# Antibody Fv variants against small ribosomal subunit protein bS6

Target, bS6 from Pseudomonadota (residues unprefixed): MNCYEHTFIAKQDLSESQNQKLIDKYENIINKNLGKVLKTEKWGLRNLAYKIKNNRKGFYFHIKFEGVGKTVEELEGAENIDEILLRFLTVKVKKHDLDINYFEKKDDYKP

Starting Fv (heavy chain H:, light chain L:, each numbered sequentially): VH: QVQLVQSGAEVKKPGASVKVSCKAFGYTFTYYEMHWVRQAPGQGLEWVGWIDPDDGEANYAQKFQGRVTMTRDTSISTAYMELSRLRSDDTAVYYCARERNKSFILAIWGQGTMVTVSS VL: DIQMTQSPSSVSASVGDRVTIACRASESFIFALNWYQQRPGKAPQLLIYATSTLHSGVPSRFSGSGSGTDFTLTINSLQPEDFATYYCQQNFDPLITFGGGTKLEIK

Predicted starting complex, target first:
């Protein structure tokens, strides 16, 4: 089993209910494909560096999980065809740091 | 087999425009974003922008805003980059590159198109 | 914008050597780093993506590591075909930024 950290960005116009359904969808894909979700973080609605599919903002999500190469293949395969998703990336890490939430601190930017 | 084939070398004068083509083979053209990257002789890689072939939406690096236009023709699976008001420092090899997925990992590269701008 | 600084700008090495190339980001992010190889007269090719994942067909003598702002590409037991220029690239948010490149030359 390998440690993976996965970040994805969804369209700006999702409701809280739709956000939760999206999380549930991808957690289920991980759990069904030889993986184990350890932590899921919502990083909120954020500005994008450039417009993607008429979105200037997007909802950021972060999943820390354990799995194998197949876990990542199935996850990213489903995301690639999902019209709600704008961007995603999986990073293999040696060990998770479950105490850090990078973007909660960056959300406190003063203007 | 997945492949990107670009148009041939171009020689242009300052002030002209150039349009480089990139034809995609072996995959569904509209499913993947196309990037353009240039490299001046002896220099590093410089990102120019990208286009979503599905709806034609494009985004350009700030340096090229107002001079570059990216388009596509989905009927022939071809992307285009047009650069206007050419200067001598636009002399470079221009590459198209397809992303691996929605993550800007540039997995498939065209062979490059040399554009020379000289008086 | 994130600045990517590669070091060294060039390195001379012999076949069989171990070579390490560094890439430093101006800001710490959760983002991953990609590495590209460009042989003379050829287009760049993806070598490593997501910091440490080898692209399909890349020999196991290549490895990538790093986190935060500091990333490395390592070539164990250098081969003649590895003489090329190597570029790092960040790719998630903000826009795509390449490092300046590291030219690997035969000693």
């Amino acid at each position: 089993m390998n440690c993976y950290e996965h970040t994805f960005i969804a369209k700006q116009d999702l409701s809280e209910s739709q956000n939760q359904k999206l999380i549930d969808k991808y957690e289920n894909i991980i759990n069904k494909n030889l993986g184990k979700v350890l932590k899921t973080e919502k990083w909120g609605l954020r500005n994008l560096a450039y417009k993607i599919k008429n979105n200037r903002k997007g909802f950021y999500f972060h999943i820390k999980f354990e799995g194998v190469g197949k876990t990542v293949e199935e996850l990213e395969g489903a995301e690639n065809i999902d019209e709600i998703l704008l961007r995603f990336l999986t990073v293999k890490v040696k060990k998770h740091d479950l105490d850090i939430n990078y973007f909660e601190k960056k959300d406190d930017y003063k203007p | 087999q997945v492949q990107l084939v670009q148009s041939g070398a171009e020689v242009k004068k300052p002030g002209a425009s150039v349009k480089v083509s990139c034809k995609a083979f072996g995959y569904t053209f509209t499913y993947y974003e196309m990037h353009w990257v240039r490299q001046a002789p002896g220099q590093g890689l410089e990102w120019v922008g990208w286009i979503d072939p599905d709806d034609g939406e494009a985004n350009y690096a700030q340096k090229f805003q107002g001079r570059v236009t990216m388009t596509r023709d989905t009927s022939i699976s071809t992307a285009y980059m047009e650069l206007s008001r050419l200067r001598s420092d636009d002399t470079a090899v221009y590459y198209c590159a397809r992303e691996r997925n929605k993550s800007f990992i540039l997995a498939i590269w065209g062979q490059g198109t040399m554009v020379t701008v000289s008086s | 914008d994130i600045q990517m600084t590669q070091s060294p700008s060039s390195v001379s090495a012999s076949v069989g050597d171990r070579v390490t190339i560094a890439c430093r980001a101006s800001e710490s992010f959760i983002f991953a780093l990609n590495w590209y190889q460009q042989r003379p007269g050829k287009a760049p090719q993806l070598l490593i993506y997501a910091t440490s994942t080898l692209h399909s067909g890349v020999p196991s003598r290549f490895s990538g590591s790093g986190s935060g702002t500091d990333f490395t590409l390592t070539i164990n037991s250098l081969q003649p075909e590895d003489f090329a220029t190597y570029y790092c690239q960040q790719n998630f948010d903000p826009l795509i930024t390449f490092g300046g490149g590291t030219k690997l030359e035969i000693k």

None of these binders was made or assayed; all structures and binding effects are predictions.

## Trial 1: H:Glu57→Tyr + H:Asn59→Phe

Aromatic rings replaced two polar CDR-H2 residues. H:Glu57 had hydrogen-bonded to the backbone of Lys53 and Asn54, and H:Asn59 to that of Lys51 while resting against Tyr50. Predicted affinity fell, and the starting design remained the parent. The variant could not be placed reliably on the target, so lost hydrogen bonding to this loop is only a plausible cause.

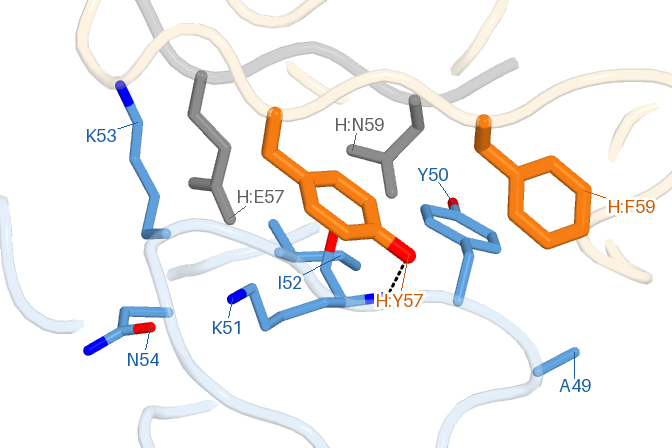
H:Glu57→Tyr + H:Asn59→Phe beside Tyr50, Lys51, Lys53 and Asn54, with old side chains gray, new ones orange and target residues blue. Throughout, dashed lines are the polar contacts of just the one model drawn; the text follows the consensus of the predictions, so the two can differ.

## Trial 2: H:Asp54→Ser + H:Lys102→Asp

H:Asp54 had only grazed Lys53. H:Lys102, in CDR-H3, had hydrogen-bonded to the backbone of Glu79, Asn80, Asp82 and Leu85, lain against Asn80, Leu86 and Phe88, and paired its main chain with that of Phe88. With serine and aspartate in their places, predicted affinity fell sharply, and both swaps were dropped. No dependable binding geometry emerged. Lysine's ammonium group suits a cluster of backbone carbonyls, which a short, negative aspartate would probably repel.

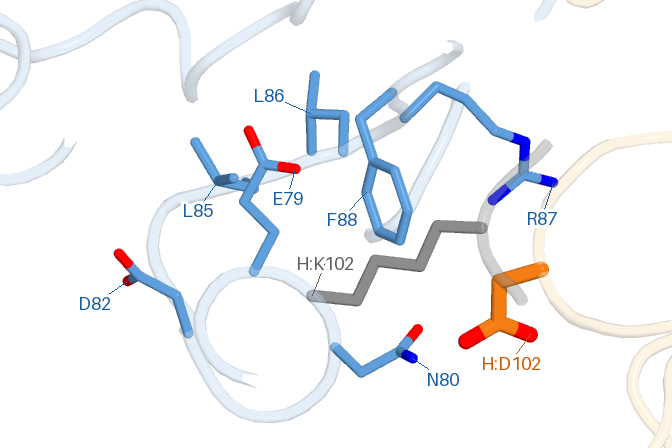
H:Lys102→Asp among Glu79, Asn80, Asp82, Leu85 and Phe88.

## Trial 3: H:Arg100→Tyr + H:Lys102→Phe

Two positive CDR-H3 residues became aromatic: H:Arg100, which had formed a salt bridge with Glu76 on a target helix, and the backbone-binding H:Lys102. A large fall in predicted affinity left the parent in place. The modelled complex was too uncertain to interpret, but neither ring offers the charge those interactions likely depended on.

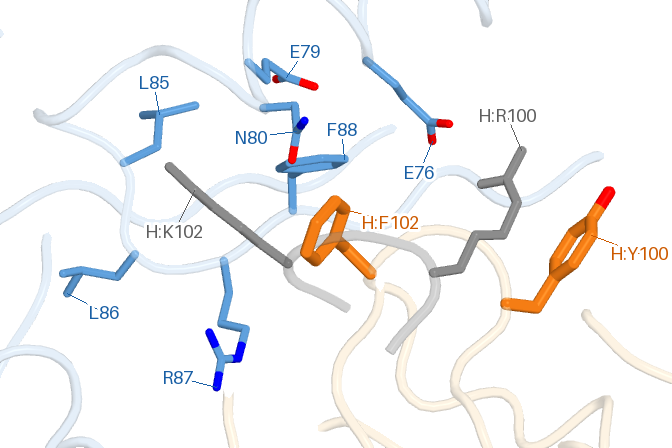
H:Arg100→Tyr + H:Lys102→Phe with Glu76, Glu79, Asn80 and Phe88.

## Trial 4: H:Phe104→Gln + L:Pro94→Gly

H:Phe104 in CDR-H3 had leaned on Tyr50 and Arg87, while L:Pro94 in CDR-L3 had just reached Ala49. Predicted affinity rose, and this variant became the parent. The glutamine stayed against Arg87, and the glycine brushed Ala49 and Tyr50. An amide may suit the charged arginine's surroundings better than a phenyl ring, or glycine may have relaxed CDR-L3; the trial did not separate these possibilities.

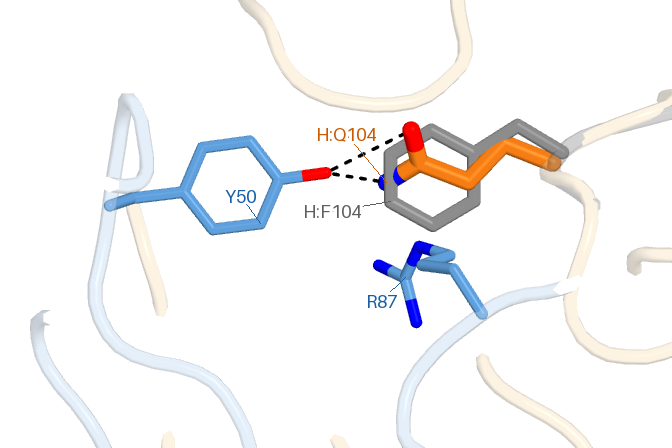
H:Phe104→Gln next to Tyr50 and Arg87.

## Trial 5: H:Lys102→Trp + L:Ile30→Leu

Tryptophan replaced the lysine that held the target backbone around Asp82, and leucine replaced L:Ile30, a CDR-L1 residue touching Trp43 and Tyr102. Predicted affinity fell steeply, so the parent was retained. There was no trustworthy pose to inspect. The bulky indole seems a likelier cause than the conservative leucine, though neither was tried alone.

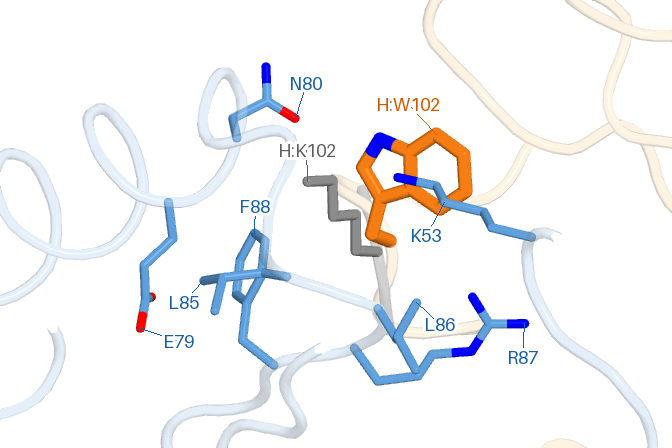
H:Lys102→Trp amid Glu79, Asn80, Leu85 and Phe88.

## Trial 6: H:Glu33→Gly + L:Leu33→Val

H:Glu33 in CDR-H1 had made a salt bridge with Arg87, whereas L:Leu33 in CDR-L1 had no lasting target contact. The pair brought a rise in predicted affinity and was carried forward. Neither new residue engaged the target steadily, but H:Lys102 gained a backbone hydrogen bond to Asn80 and H:Ser103 settled against Leu89. Smaller side chains may have let CDR-H3 seat better, outweighing the lost salt bridge.

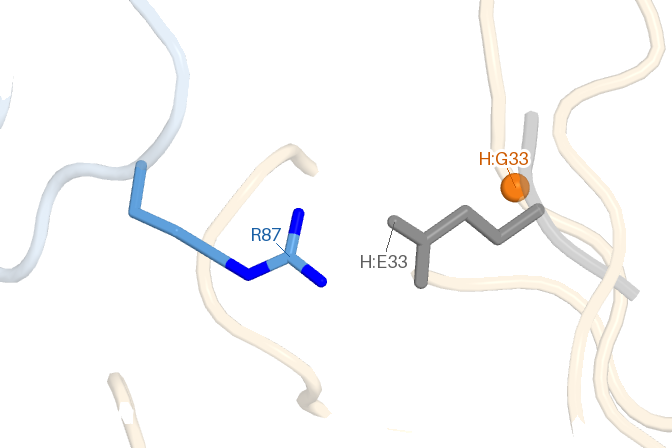
H:Glu33→Gly near Arg87.

## Trial 7: H:Glu57→Tyr + H:Ser103→Trp

In this parent, H:Glu57 paired with the charge of Lys51 and bonded to the backbone of Lys53 and Asn54, while H:Ser103 touched Leu89. When both became aromatic, predicted affinity fell a long way, and the swaps were discarded.

The tyrosine lay against Lys53 and Asn54, keeping the Asn54 bond but not the salt bridge. The tryptophan spread across Thr7, Ile9, Arg87, Phe88 and Leu89. Elsewhere, H:Tyr31 left Ile81, H:Asp54 lost its salt bridge to Lys53, and H:Lys102 lost its backbone bond to Asn80. Tryptophan may have crowded a patch that L:Phe92 already occupied.

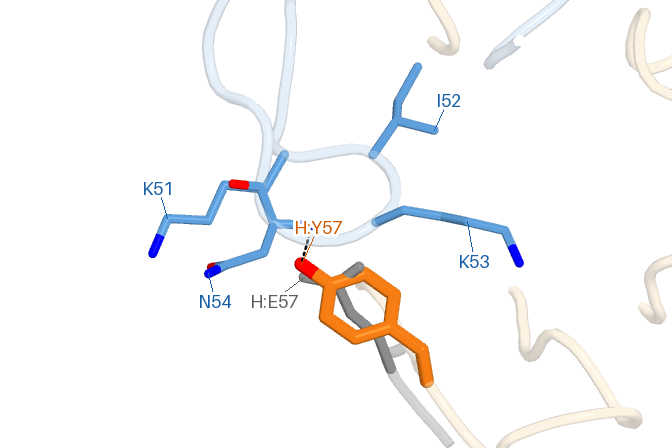
H:Glu57→Tyr alongside Lys51, Ile52, Lys53 and Asn54.

## Trial 8: H:Gln104→Phe + L:Phe31→Ile

H:Gln104, by now hydrogen-bonded to Tyr50 as well as touching Arg87, reverted to phenylalanine. L:Phe31, which had covered Thr7 and Trp43, became isoleucine. Predicted affinity fell, and neither swap was kept. The restored ring met Tyr50 and Arg87 without the hydrogen bond, and isoleucine reached only Thr7. The contacts of H:Tyr31 with Ile81 and H:Ser103 with Leu89 also disappeared. Either the missing bond or the lost aromatic packing on Trp43 could account for the fall.

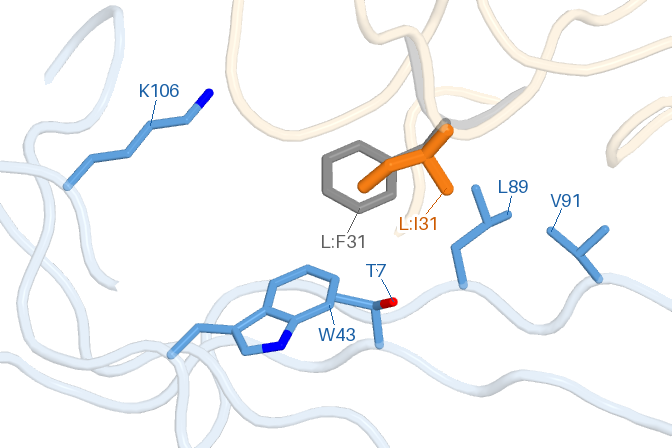
L:Phe31→Ile facing Thr7, Trp43 and Leu89.

## Trial 9: L:Asn91→Gly

This swap removed a CDR-L3 side chain that had only skimmed Leu89. Predicted affinity rose, making this variant the parent. Glycine had no persistent target contact, and both the H:Tyr31 contact with Ile81 and the H:Lys102 backbone bond to Asn80 were lost. The contacts do not explain the gain; extra room or backbone freedom beside L:Phe92 is one possibility.

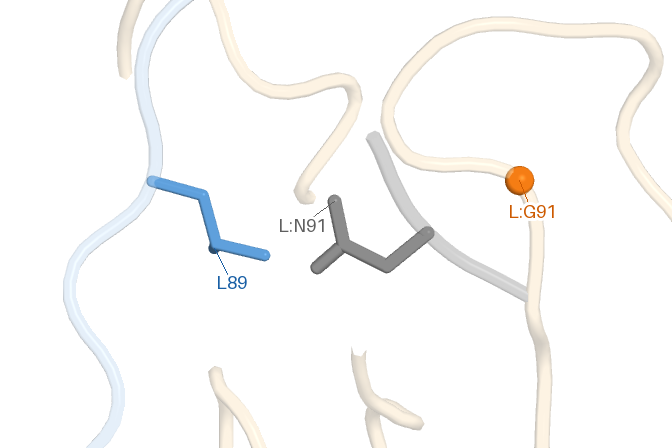
L:Asn91→Gly close to Leu89.

## Trial 10: L:Ser52→Asn

L:Ser52 in CDR-L2 had hydrogen-bonded to the backbone of Lys92. Asparagine left predicted affinity about level, and the serine stayed. The same bond formed, suggesting that either small polar side chain can serve here.

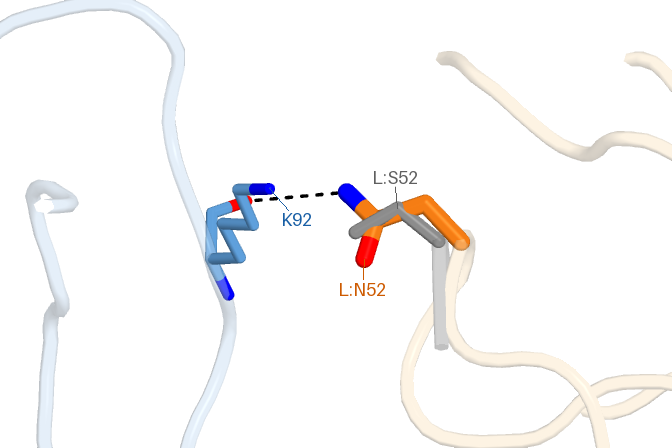
L:Ser52→Asn beside Lys92.

## Trial 11: H:Glu57→Ser + H:Lys102→Asp

H:Glu57 had rested on Lys51 in a salt bridge, and H:Lys102 had bonded to the backbone of Glu79, Asp82 and Leu85. The result was a fall in predicted affinity, and the parent stood. Serine made no stable contact, while aspartate kept only the packing and main-chain bond with Phe88. H:Asp52 and H:Asp54 also lost their salt bridges to Lys53. Main-chain pairing evidently survived without lysine, but probably could not make up for the charged interactions lost from both loops.

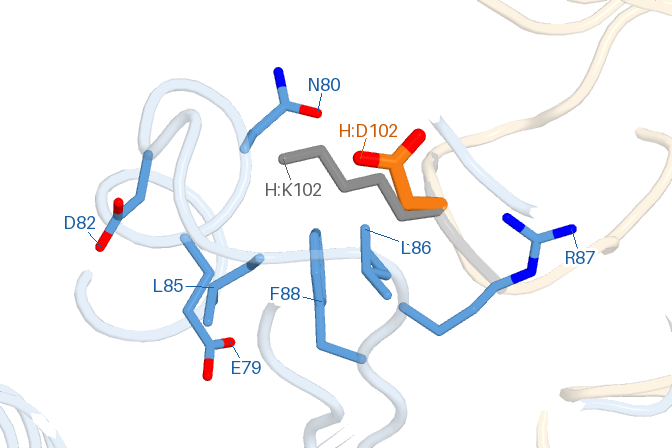
H:Lys102→Asp with Glu79, Asp82, Leu85 and Phe88.

## Trial 12: L:Ser28→Tyr + L:Phe92→Glu

L:Ser28 in CDR-L1 had made glancing contact with Lys106. L:Phe92 in CDR-L3 had covered the strand residues Thr7, Ile9, Arg87, Phe88 and Leu89, with a backbone hydrogen bond to Arg87. Predicted affinity fell heavily, and the pair was set aside.

Tyrosine reached Lys105, but glutamate held no steady contact, and L:Ser52 lost its bond to Lys92. A new salt bridge from H:Glu99 to Arg87, a regained H:Lys102 backbone bond to Asn80 and L:Asp93 packing against Ala49 did not compensate. A carboxylate is probably a poor match for this largely hydrophobic patch, even beside Arg87.

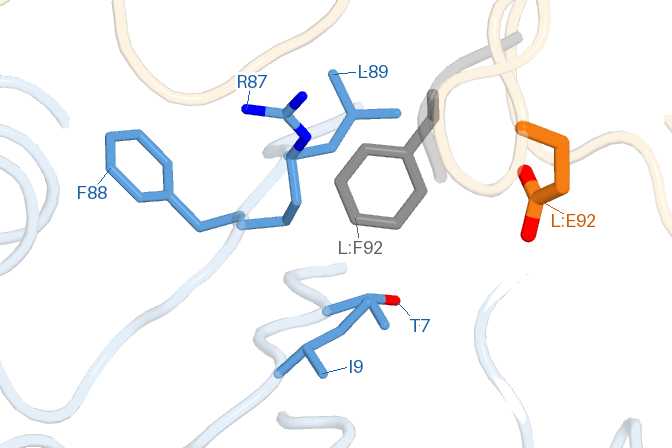
L:Phe92→Glu at Thr7, Ile9, Arg87, Phe88 and Leu89.

## Trial 13: L:Ser28→Tyr

The serine at the edge of Lys106 again became tyrosine, this time alone. Predicted affinity hardly moved, and the parent was unchanged. Tyrosine found no consistent partner. This position appears tolerant, which points to L:Phe92→Glu as the main cause of the preceding fall.

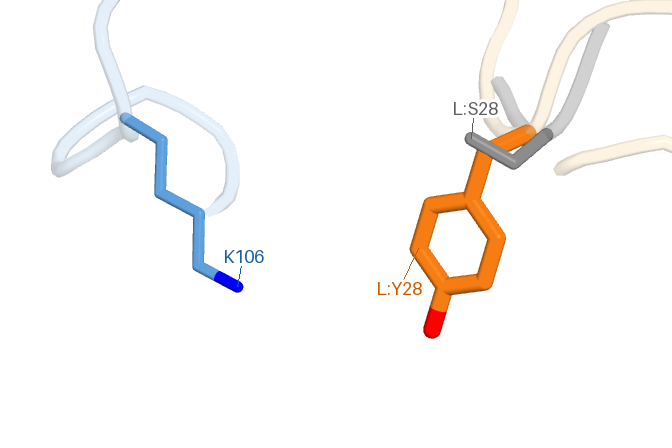
L:Ser28→Tyr near Lys106.

## Trial 14: H:Arg100→Gln + L:Phe31→Tyr

H:Arg100 had held its salt bridge with Glu76, and L:Phe31 had nestled against Thr7, Trp43 and Tyr109. Predicted affinity fell, so neither swap went forward. Glutamine disengaged, tyrosine only grazed Thr7, Trp43 and Tyr60, and L:Phe29 came away from Tyr102. H:Glu99 did gain a salt bridge to Arg87, and L:Gly94 a backbone bond to Tyr50. The lost charge pair, looser aromatic packing or both likely outweighed those gains.

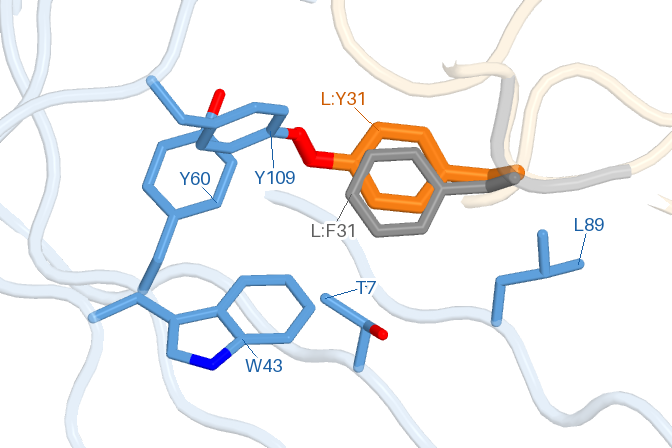
L:Phe31→Tyr among Thr7, Trp43, Tyr60 and Tyr109.

## Trial 15: H:Ser103→Thr + L:Ser52→Asn

H:Ser103 had lightly touched Arg87, Phe88 and Leu89, and L:Ser52 had bonded to the Lys92 backbone. Predicted affinity was essentially unchanged, and both serines were retained. Threonine brushed Arg87 and Phe88, and asparagine preserved the Lys92 bond. H:Asn101 moved from Phe88 to pack and hydrogen-bond with Asn80, against which H:Lys102 no longer rested. These exchanges may have roughly cancelled.

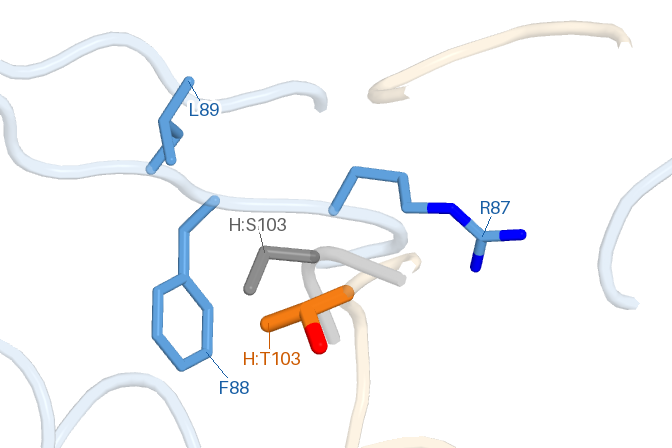
H:Ser103→Thr next to Arg87, Phe88 and Leu89.

## H:Glu33→Gly + H:Phe104→Gln + L:Leu33→Val + L:Asn91→Gly + L:Pro94→Gly

The best design came from trial 9 and included the swaps of trials 4 and 6. Its predicted affinity was far above that of the start, and its interface was modelled with confidence.

Its sequence: VH: QVQLVQSGAEVKKPGASVKVSCKAFGYTFTYYGMHWVRQAPGQGLEWVGWIDPDDGEANYAQKFQGRVTMTRDTSISTAYMELSRLRSDDTAVYYCARERNKSQILAIWGQGTMVTVSS VL: DIQMTQSPSSVSASVGDRVTIACRASESFIFAVNWYQQRPGKAPQLLIYATSTLHSGVPSRFSGSGSGTDFTLTINSLQPEDFATYYCQQGFDGLITFGGGTKLEIK

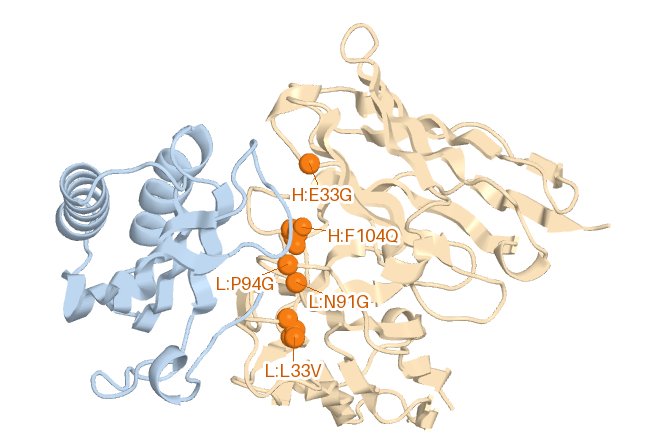
The whole final complex, with the target pale blue, the binder pale orange and side chains that differ from the start as orange spheres.

## What the predictions favored

In CDR-H3, the predictions favored H:Lys102 against the backbone of Glu79, Asp82 and Leu85, a positive H:Arg100 opposite Glu76, and a polar H:Gln104 bonding to Tyr50 and Arg87. In CDR-H2, acidic H:Asp52, H:Asp54 and H:Glu57 matched Lys51 and Lys53, while H:Trp50 and H:Asn59 joined L:Leu95 around Tyr50.

On the light chain, they favored phenyl rings: L:Phe92 on the strand surface around Ile9 and Leu89, and L:Phe31 against Trp43. L:Phe29 and L:Asp93 extended the interface to nearby target tyrosines. Smaller residues were preferred just off the interface, although only L:Asn91→Gly showed this alone. L:Ser28 tolerated tyrosine, L:Ser52 asparagine and H:Ser103 threonine, without predicted gain.

The predictions argued against acidic or aromatic replacements for H:Lys102, a carboxylate in place of L:Phe92, tryptophan at H:Ser103, isoleucine or tyrosine at L:Phe31, and removing the charge of H:Glu57 or H:Arg100. All of these were tried in pairs, so individual blame is an inference, best supported for L:Phe92→Glu.